# An antibody Fv against a bacterial putative thioredoxin

The Fv covers a patch of this bacterial putative thioredoxin that is basic on one side and acidic on the other. A helix presents a row of arginines, a strand and the helix following it carry carboxylates, and a loop between these regions exposes a phenylalanine.

Target sequence: MRSGQGEGDHGGRLDAAELGARLGERATLVQFSSAFCQPCRATRRVLADVARMVDGVAHVEIDAEARLDLVRRLDVVRTPTVLVLDAAGRIVRRAAGQPRTADVIAALGAAV

Starting design: VH: QVQLVQSGAEVKKPGASVKVSCKASGYTFTGSRMHWVRQAPGQGLEWMGYIFPPNGDTKYNEKFKGKATMTSDTSASTAYMELSSLRSDDTAVYYCARPLHPSDGDFGYWGQGTTVTVSS VL: DIVMTQSPSTLSASVGDRVTITCKASQSGDMTVAWYQQKPGKAPKLLISDNDILQSGVPSRFSGSGSGTEFTLTISSLQPDDFATYFCQQNRYGPLTFGQGTKLEIK

The two are predicted to dock like this:
């Protein structure tokens, strides 16, 4: 399998350079946010709590307005949007809108 | 660690202008908006607006439109605020502030403040 | 614009006292409030975000609560370092607005 051809073809991978942050050892919760967005603030609280509860999980928040390149490539259509990355940075789950804590924990099961 | 270091105090006459700088370090400058907050002597805090360094977008409190101009120099990791047509009631301490989170308005990081004194 | 009204404007208290500062918003909304401490000649310091999230390095005697239009900052046992001016701030509606401040003084 060609290494460069599989990467990004499915809109499904992010690395530390693109994120501007280190990936979690086991998983990364990526949140896209916009200015003055209360559901984004609520989502941050949920994801921070989950990252604190589960070892090796990072939480990265991205300003969607600063990263239109990622917004377009990943087809982020509204904020908040949450991506769950595995240790290699592959997107294994996504949700638009504010997630419930239980749904985030369940989604982490697909990454670890 | 995030640091915001502002330019020194300024004494100006009415009608002059002043440009205050805020040099940022310890984070990716283009990853956050830079806000400006005013505090007149013995008074509370007033939000003036922000600049968004990646594209130069600004949002101003309507009270300061035409008075304040916010810019940035991404290569120097520095935000600027210029005040024009200074009057005595522009005398205040001016702070730059960065949100705790990139898209937020809870200011976790503050510059040390720049005192601007306007006197005839 | 959302007006944030703090009460009291000045509060005299002794070391060891429990103090409560109230911040009231001029309209209801789905908003949260931040609280700042400011000492003379210094920049404000963020104490609490999102009504009740205590910031790193802030003593646990500080707590926040509230919803709707009324928000409180509580200091459970006042210490000498706590004499300062306190501001609330809403960040839901532009322009961002602060309360007028509460000066906490030694009785």
């Amino acid at each position: 399998m060609r290494s460069g051809q599989g990467e990004g073809d499915h809109g499904g991978r992010l690395d530390a350079a693109e994120l501007g942050a280190r990936l979690g050892e086991r998983a990364t919760l990526v949140q896209f946010s916009s200015a003055f967005c209360q559901p984004c603030r609520a989502t941050r609280r949920v994801l921070a709590d989950v990252a604190r509860m589960v070892d090796g999980v990072a939480h990265v928040e991205i300003d969607a307005e600063a990263r239109l390149d990622l917004v377009r490539r990943l087809d982020v259509v509204r904020t908040p949007t949450v991506l769950v990355l595995d240790a290699a940075g592959r997107i294994v789950r996504r949700a638009a809108g504010q997630p419930r804590t239980a749904d985030v924990i369940a989604a982490l099961g697909a990454a670890v | 660690q995030v640091q915001l270091v502002q330019s020194g105090a300024e004494v100006k006459k009415p009608g002059a202008s002043v440009k205050v700088s805020c040099k940022a370090s310890g984070y990716t400058f283009t990853g956050s908006r830079m806000h400006w907050v005013r505090q007149a002597p013995g008074q509370g805090l007033e939000w003036m607006g922000y600049i968004f360094p990646p594209n130069g977008d600004t949002k101003y409190n309507e009270k300061f439109k035409g008075k304040a101009t916010m810019t940035s120099d991404t290569s120097a990791s520095t935000a600027y605020m210029e005040l024009s047509s200074l009057r005595s009631d522009d005398t205040a301490v001016y702070y730059c502030a960065r949100p705790l989170h990139p898209s937020d308005g809870d200011f976790g990081y503050w510059g040390q403040g720049t005192t601007v004194t306007v006197s005839s | 614009d959302i007006v944030m009204t703090q009460s009291p404007s000045t509060l005299s208290a002794s070391v060891g006292d429990r103090v409560t500062i109230t911040c009231k918003a001029s309209q209801s909304g789905d908003m949260t409030v931040a609280w700042y401490q400011q000492k003379p000649g210094k920049a404000p310091k963020l104490l609490i975000s999102d009504n009740d999230i205590l910031q790193s390095g802030v003593p646990s005697r500080f707590s926040g609560s509230g919803s709707g239009t009324e928000f409180t900052l509580t200091i459970s046992s006042l210490q000498p370092d706590d004499f300062a001016t306190y501001f609330c701030q809403q960040n839901r509606y532009g322009p961002l607005t602060f309360g007028q401040g509460t000066k906490l003084e030694i009785k």

All structures and binding effects here come from calculation, not measurement. Numbering is sequential along each chain; binder residues carry VH or VL, and unprefixed residues are the target's.

At the start, VH Asp104, VH Asp106, VL Asp50 and VL Asp52 face the basic row of Arg41, Arg44 and Arg45. VH Arg33 pairs with Asp63 and Glu65, while VH Tyr50 and VL Leu96 touch Phe36.

## VH Ser103 to Tyr and VH Asp106 to Tyr

Changing VH Ser103 to Tyr and VH Asp106 to Tyr, both in CDR-H3, is predicted to diminish binding greatly. The serine fits against Ser33 and Ser34 and hydrogen-bonds to Glu61, while the aspartate pairs with Arg41. The mutant cannot be placed reliably, so crowding and lost charge are only plausible causes.

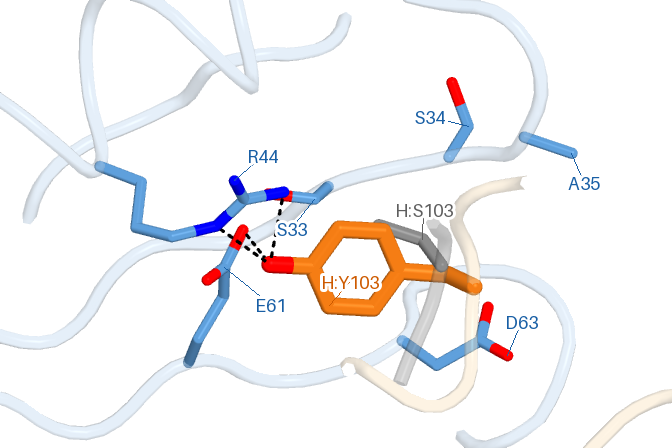
VH Ser103 to Tyr near Ser33, Ser34 and Glu61, with the old side chain gray, the new one orange and target residues blue. Dashes in these pictures mark polar contacts in a single prediction; the text follows the consensus of the predictions, so the two can differ.

## VH Asp104 to Gln and VH Asp106 to Gln

With VH Asp104 to Gln and VH Asp106 to Gln, predicted affinity falls steeply. Both aspartates form salt bridges to Arg41, and VH Asp104 also reaches Arg44. Neutralizing them together probably weakens the attraction of CDR-H3 to the helix, though the mutant's pose is too uncertain to show it.

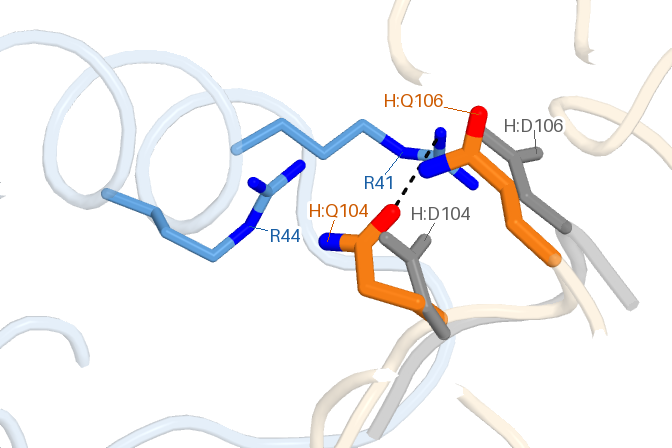
VH Asp104 to Gln and VH Asp106 to Gln, with Arg41 and Arg44.

## VL Leu96 to Arg

VL Leu96 to Arg, in CDR-L3, is disfavored by the calculation. The leucine gives Phe36 a hydrophobic neighbor. No dependable pose emerges for the arginine, but burying a charge beside that ring would likely be costly.

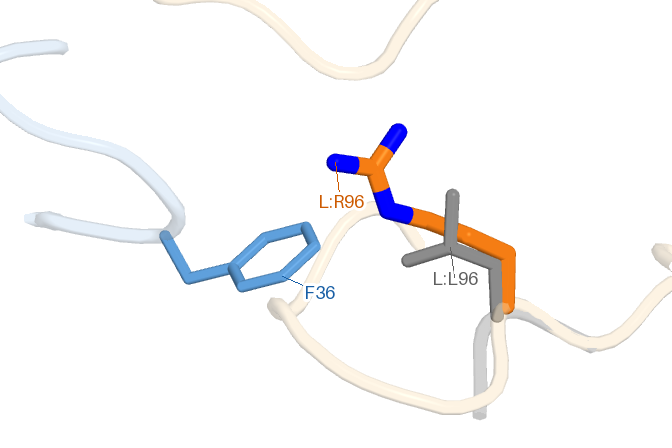
VL Leu96 to Arg beside Phe36, with the mutant laid onto the earlier design's pose.

## VH Phe52 to Tyr and VL Arg92 to Leu

Combining VH Phe52 to Tyr in CDR-H2 with VL Arg92 to Leu in CDR-L3 is predicted to be harmful. The phenylalanine rests against Glu65 and Ala66, and the arginine against Gln38. With the mutant's placement uncertain, neither the added hydroxyl nor the lost charge can be singled out.

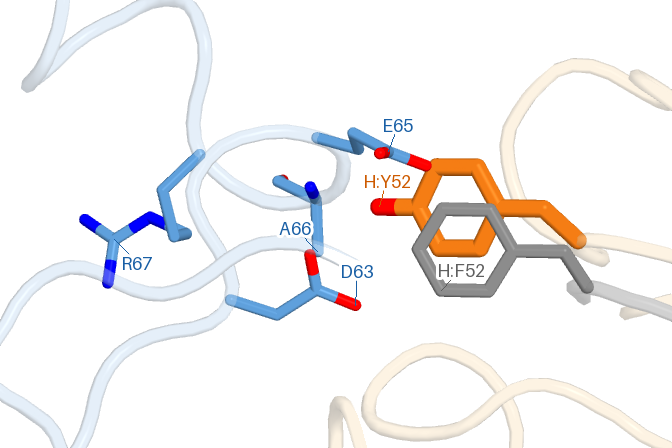
VH Phe52 to Tyr, with Asp63, Glu65, Ala66 and Arg67.

## VL Gly94 to Leu

VL Gly94 to Leu, in CDR-L3, is predicted to boost binding greatly. Glycine makes no lasting contact, whereas leucine lies against Phe36, presumably shielding more of the ring from water. Elsewhere, VH Ser103 gains a backbone-to-backbone hydrogen bond with Phe36, VL Asp30 meets Gln38, and VL Asp50 adds a backbone hydrogen bond to Arg45. This mutant becomes the best design so far.

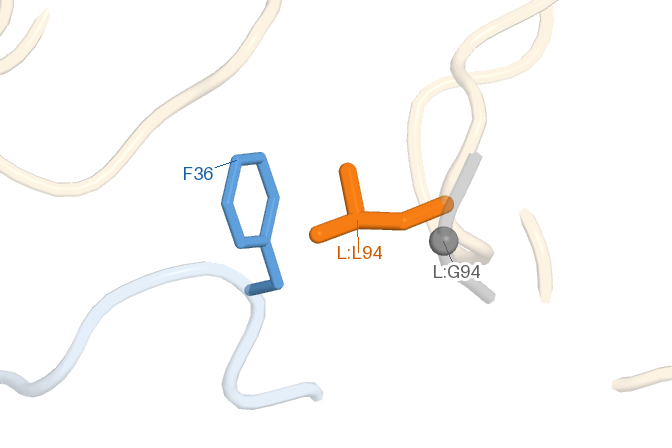
VL Gly94 to Leu beside Phe36.

## VH Pro54 to Ala and VH His101 to Gly

Against that new baseline, predicted affinity falls with VH Pro54 to Ala in CDR-H2 and VH His101 to Gly in CDR-H3. Alanine keeps the proline's contact with Ala66, but glycine gives up most of the histidine's contact with Arg44. VH Ser103 also shifts from Ser33 and Ser34 to Cys40. That suggests a disturbed CDR-H3, though the edits are not tested separately.

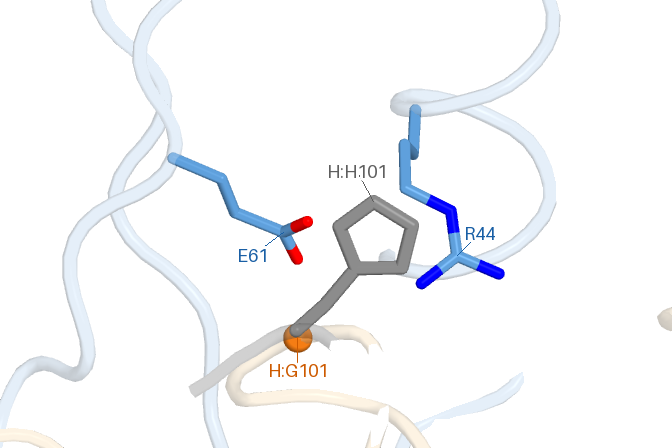
VH His101 to Gly, with Arg44 and Glu61.

## VH Asp104 to Gln and VL Arg92 to Glu

The calculation disfavors VH Asp104 to Gln together with VL Arg92 to Glu. Glutamine still touches Arg41 and Arg44 and hydrogen-bonds to the latter, but cannot form salt bridges. The glutamate pairs with Arg41, where the old arginine lay against Gln38. Meanwhile VH Asp106 loses Arg41 and VH Ser103 leaves Ser33 and Ser34, so the new ion pair may come at the expense of the CDR-H3 fit.

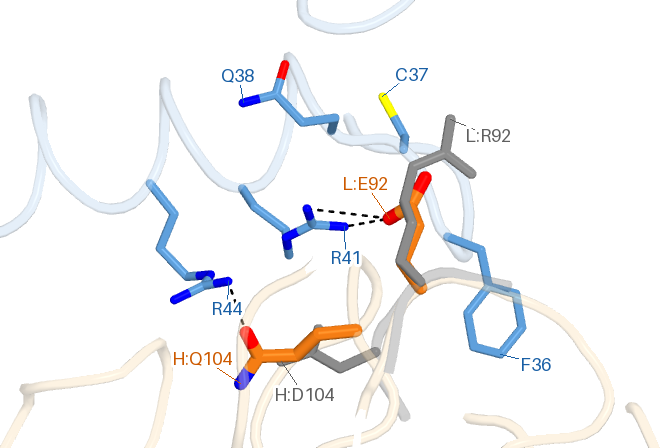
VH Asp104 to Gln and VL Arg92 to Glu, with Gln38, Arg41 and Arg44.

## VH Gly31 to Tyr

VH Gly31 to Tyr, in CDR-H1, leaves predicted affinity about the same. The glycine only grazes Asp63 and Ala66, while tyrosine lies along Arg67 and hydrogen-bonds to it. The contacts do not explain why this earns nothing, and the mutant is set aside.

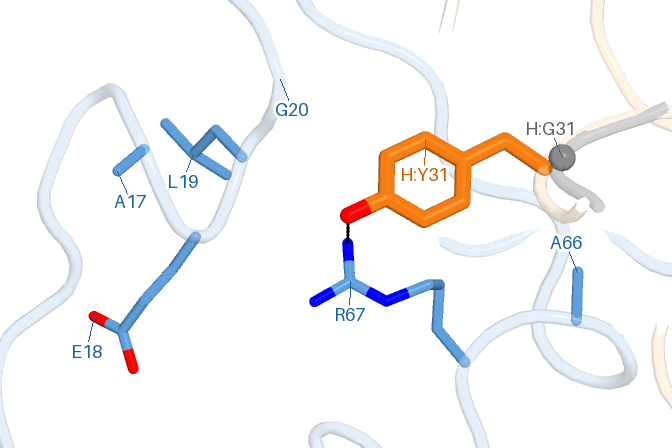
VH Gly31 to Tyr, with Gly20, Ala66 and Arg67.

## VH His101 to Asp and VH Pro102 to Tyr

The adjacent CDR-H3 edits VH His101 to Asp and VH Pro102 to Tyr are predicted to be very harmful. Despite its complementary charge, aspartate fails to keep the histidine's contact with Arg44. Tyrosine merely brushes Glu61, much as proline did. VH Ser103 loses its hold on Ser33, Ser34 and Glu61, which suggests the loop no longer has a suitable shape.

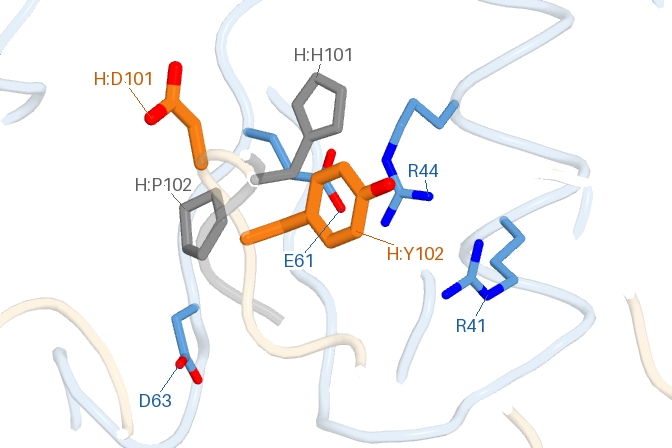
VH His101 to Asp and VH Pro102 to Tyr, with Arg41, Arg44, Glu61 and Asp63.

## VH Gly31 to Tyr and VH Pro54 to Val

When VH Gly31 to Tyr comes with VH Pro54 to Val, predicted affinity rises. Tyrosine again engages Arg67, valine takes over the proline's contact with Ala66, and VH Phe52 now reaches Asp63. Since tyrosine alone is neutral, valine appears to make the difference, perhaps by letting CDR-H2 settle more snugly. Whether it needs the tyrosine is untested. Both edits are carried forward.

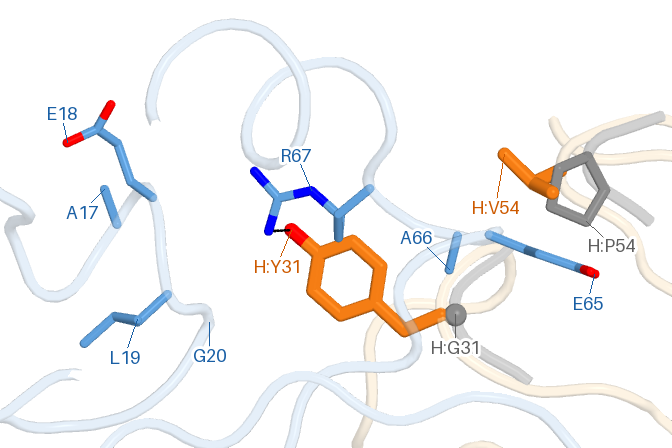
VH Gly31 to Tyr and VH Pro54 to Val, with Gly20, Glu65, Ala66 and Arg67.

## VL Asp52 to Thr

VL Asp52 to Thr, in CDR-L2, is predicted to be harmless but brings no gain. The salt bridge to Arg45 dwindles to a glancing contact, and VL Asp50 loses its backbone hydrogen bond there. Water may compete well enough to make this ion pair worth little. The aspartate stays.

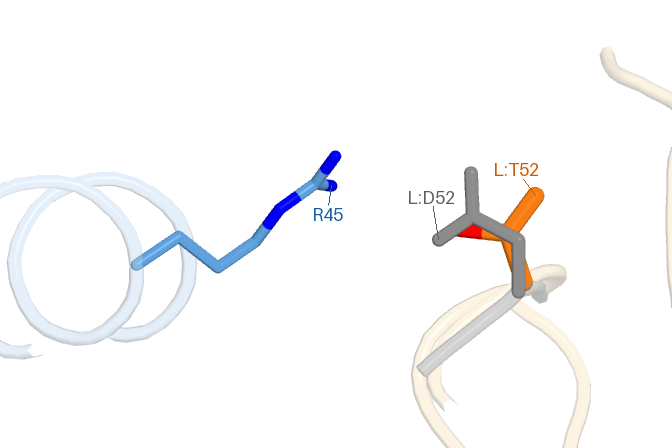
VL Asp52 to Thr beside Arg45.

## VH Tyr31 to Phe and VH Pro102 to Arg

Together, VH Tyr31 to Phe and VH Pro102 to Arg are predicted to diminish binding. Without the hydroxyl, the ring loses both its hydrogen bond and its steady contact with Arg67. Arginine looks suited to Glu61 and Asp63 yet hardly engages them, whereas proline sits against both. Either loss could account for the drop.

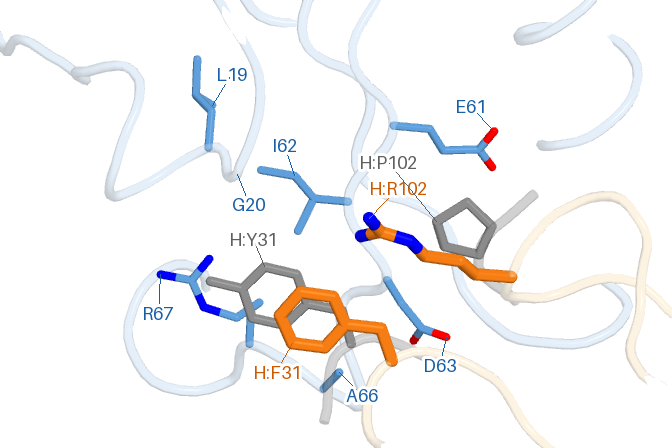
VH Tyr31 to Phe and VH Pro102 to Arg, with Glu61, Asp63 and Arg67.

## VH Phe52 to Ile and VH Val54 to Leu

The calculation is indifferent to VH Phe52 to Ile with VH Val54 to Leu. Isoleucine keeps Ala66 but lets go of Asp63 and Glu65, and leucine meets Asp69 instead of Ala66. VH Tyr31 trades its hydrogen bond to Arg67 for one to the Ala17 backbone, and touches Glu18 and Gly20. Gains and losses seem to cancel, and neither edit is kept.

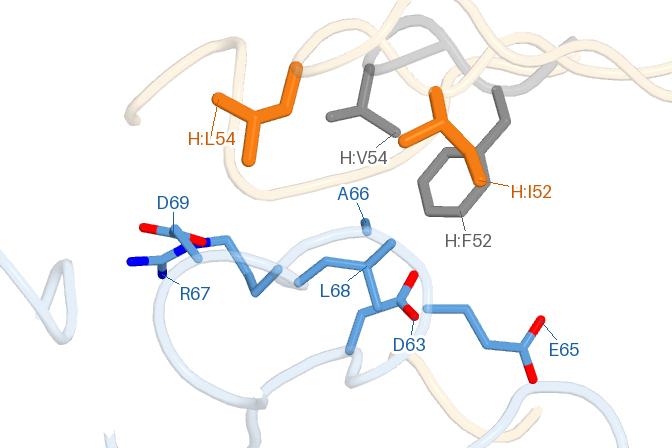
VH Phe52 to Ile and VH Val54 to Leu, with Asp63, Glu65, Ala66 and Asp69.

## VH Asp104 to Ser and VL Met31 to Leu

VH Asp104 to Ser, paired with VL Met31 to Leu in CDR-L1, is predicted to be helpful. Serine gives up the salt bridges to Arg41 and Arg44 and only skims Phe36 and Arg44. Leucine just reaches Gln38 and Arg41, where methionine had no stable contact. VH Asp106 loses Arg41 too, but VL Thr32 and VL Asp50 close against that arginine, and VH Asn55 gains a hydrogen bond to Glu65.

The edited residues' own contacts do not explain the gain. Tighter packing of VL around Arg41 may outweigh the lost ion pairs, but neither edit can take the credit alone. Both join the best design so far.

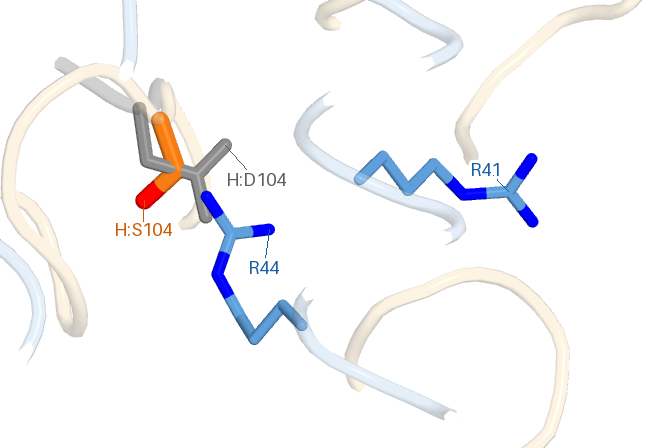
VH Asp104 to Ser, with Arg41 and Arg44.

## VL Ile53 to Arg and VL Arg92 to Asn

Predicted affinity holds roughly steady with VL Ile53 to Arg in CDR-L2 and VL Arg92 to Asn. Isoleucine leans on Arg45; its replacement forms a salt bridge with Asp49 but sits near Arg45 and Arg52, so repulsion may offset attraction. Asparagine hydrogen-bonds to Gln38, whereas VL Arg92 lay against that residue and bonded to the Phe36 backbone. VH Ser103 also loses its backbone bond to Phe36. These edits are not retained.

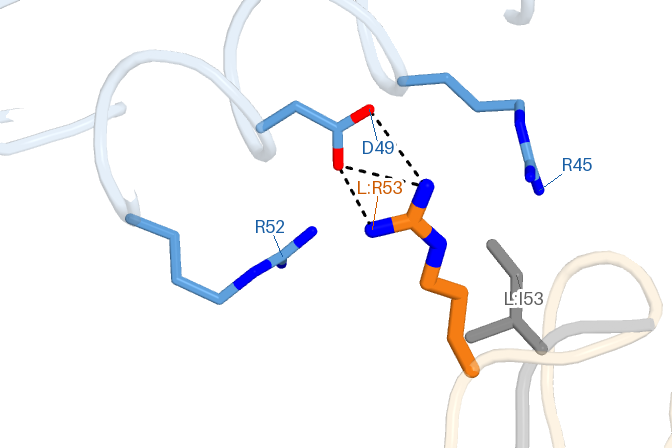
VL Ile53 to Arg, with Arg45, Asp49 and Arg52.

## The resulting design and the target's preferences

The best design overall carries VH Gly31 to Tyr, VH Pro54 to Val, VH Asp104 to Ser, VL Met31 to Leu and VL Gly94 to Leu. It is predicted to bind far better than the start, and its interface is modelled with confidence.

Final design: VH: QVQLVQSGAEVKKPGASVKVSCKASGYTFTYSRMHWVRQAPGQGLEWMGYIFPVNGDTKYNEKFKGKATMTSDTSASTAYMELSSLRSDDTAVYYCARPLHPSSGDFGYWGQGTTVTVSS VL: DIVMTQSPSTLSASVGDRVTITCKASQSGDLTVAWYQQKPGKAPKLLISDNDILQSGVPSRFSGSGSGTEFTLTISSLQPDDFATYFCQQNRYLPLTFGQGTKLEIK

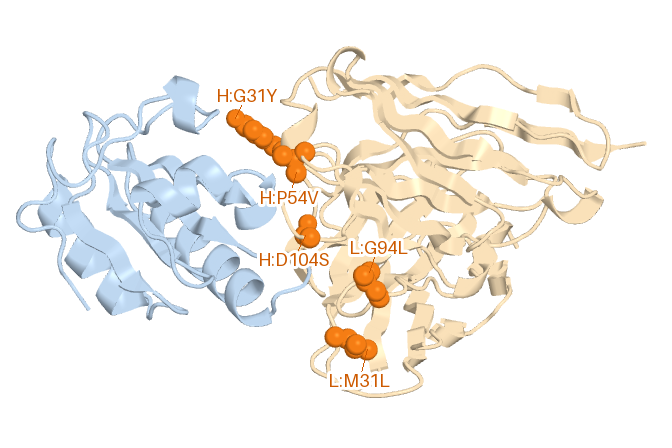
The whole final complex, with the target pale blue, the binder pale orange and side chains that differ from the start as orange spheres.

Most clearly, the predictions favor hydrophobic side chains around Phe36, supplied by VL Leu94 and VL Leu96, and disfavor arginine in place of the latter. On the acidic side, the favored design keeps VH Arg33 paired with Asp63 and Glu65, covers Ala66 with the nonpolar VH Phe52 and VH Val54, and offers Arg67 the ring and hydroxyl of VH Tyr31.

Along the basic helix, it relies on VL Asp50 against Arg41 and Arg45, with close packing around it. Not every salt bridge is needed: VL Asp52 tolerates threonine, and VH Ser104 is favored alongside VL Leu31. Both mutants containing VH Gln104 are disfavored, however, as are both that replace VH Asp106.

In CDR-H3, the predictions favor keeping VH His101 against Arg44, the rigid VH Pro102, and the small, polar VH Ser103. These are only ever edited in pairs of changes, but the results argue against adding bulk here, or adding a charge simply because the opposite charge lies nearby.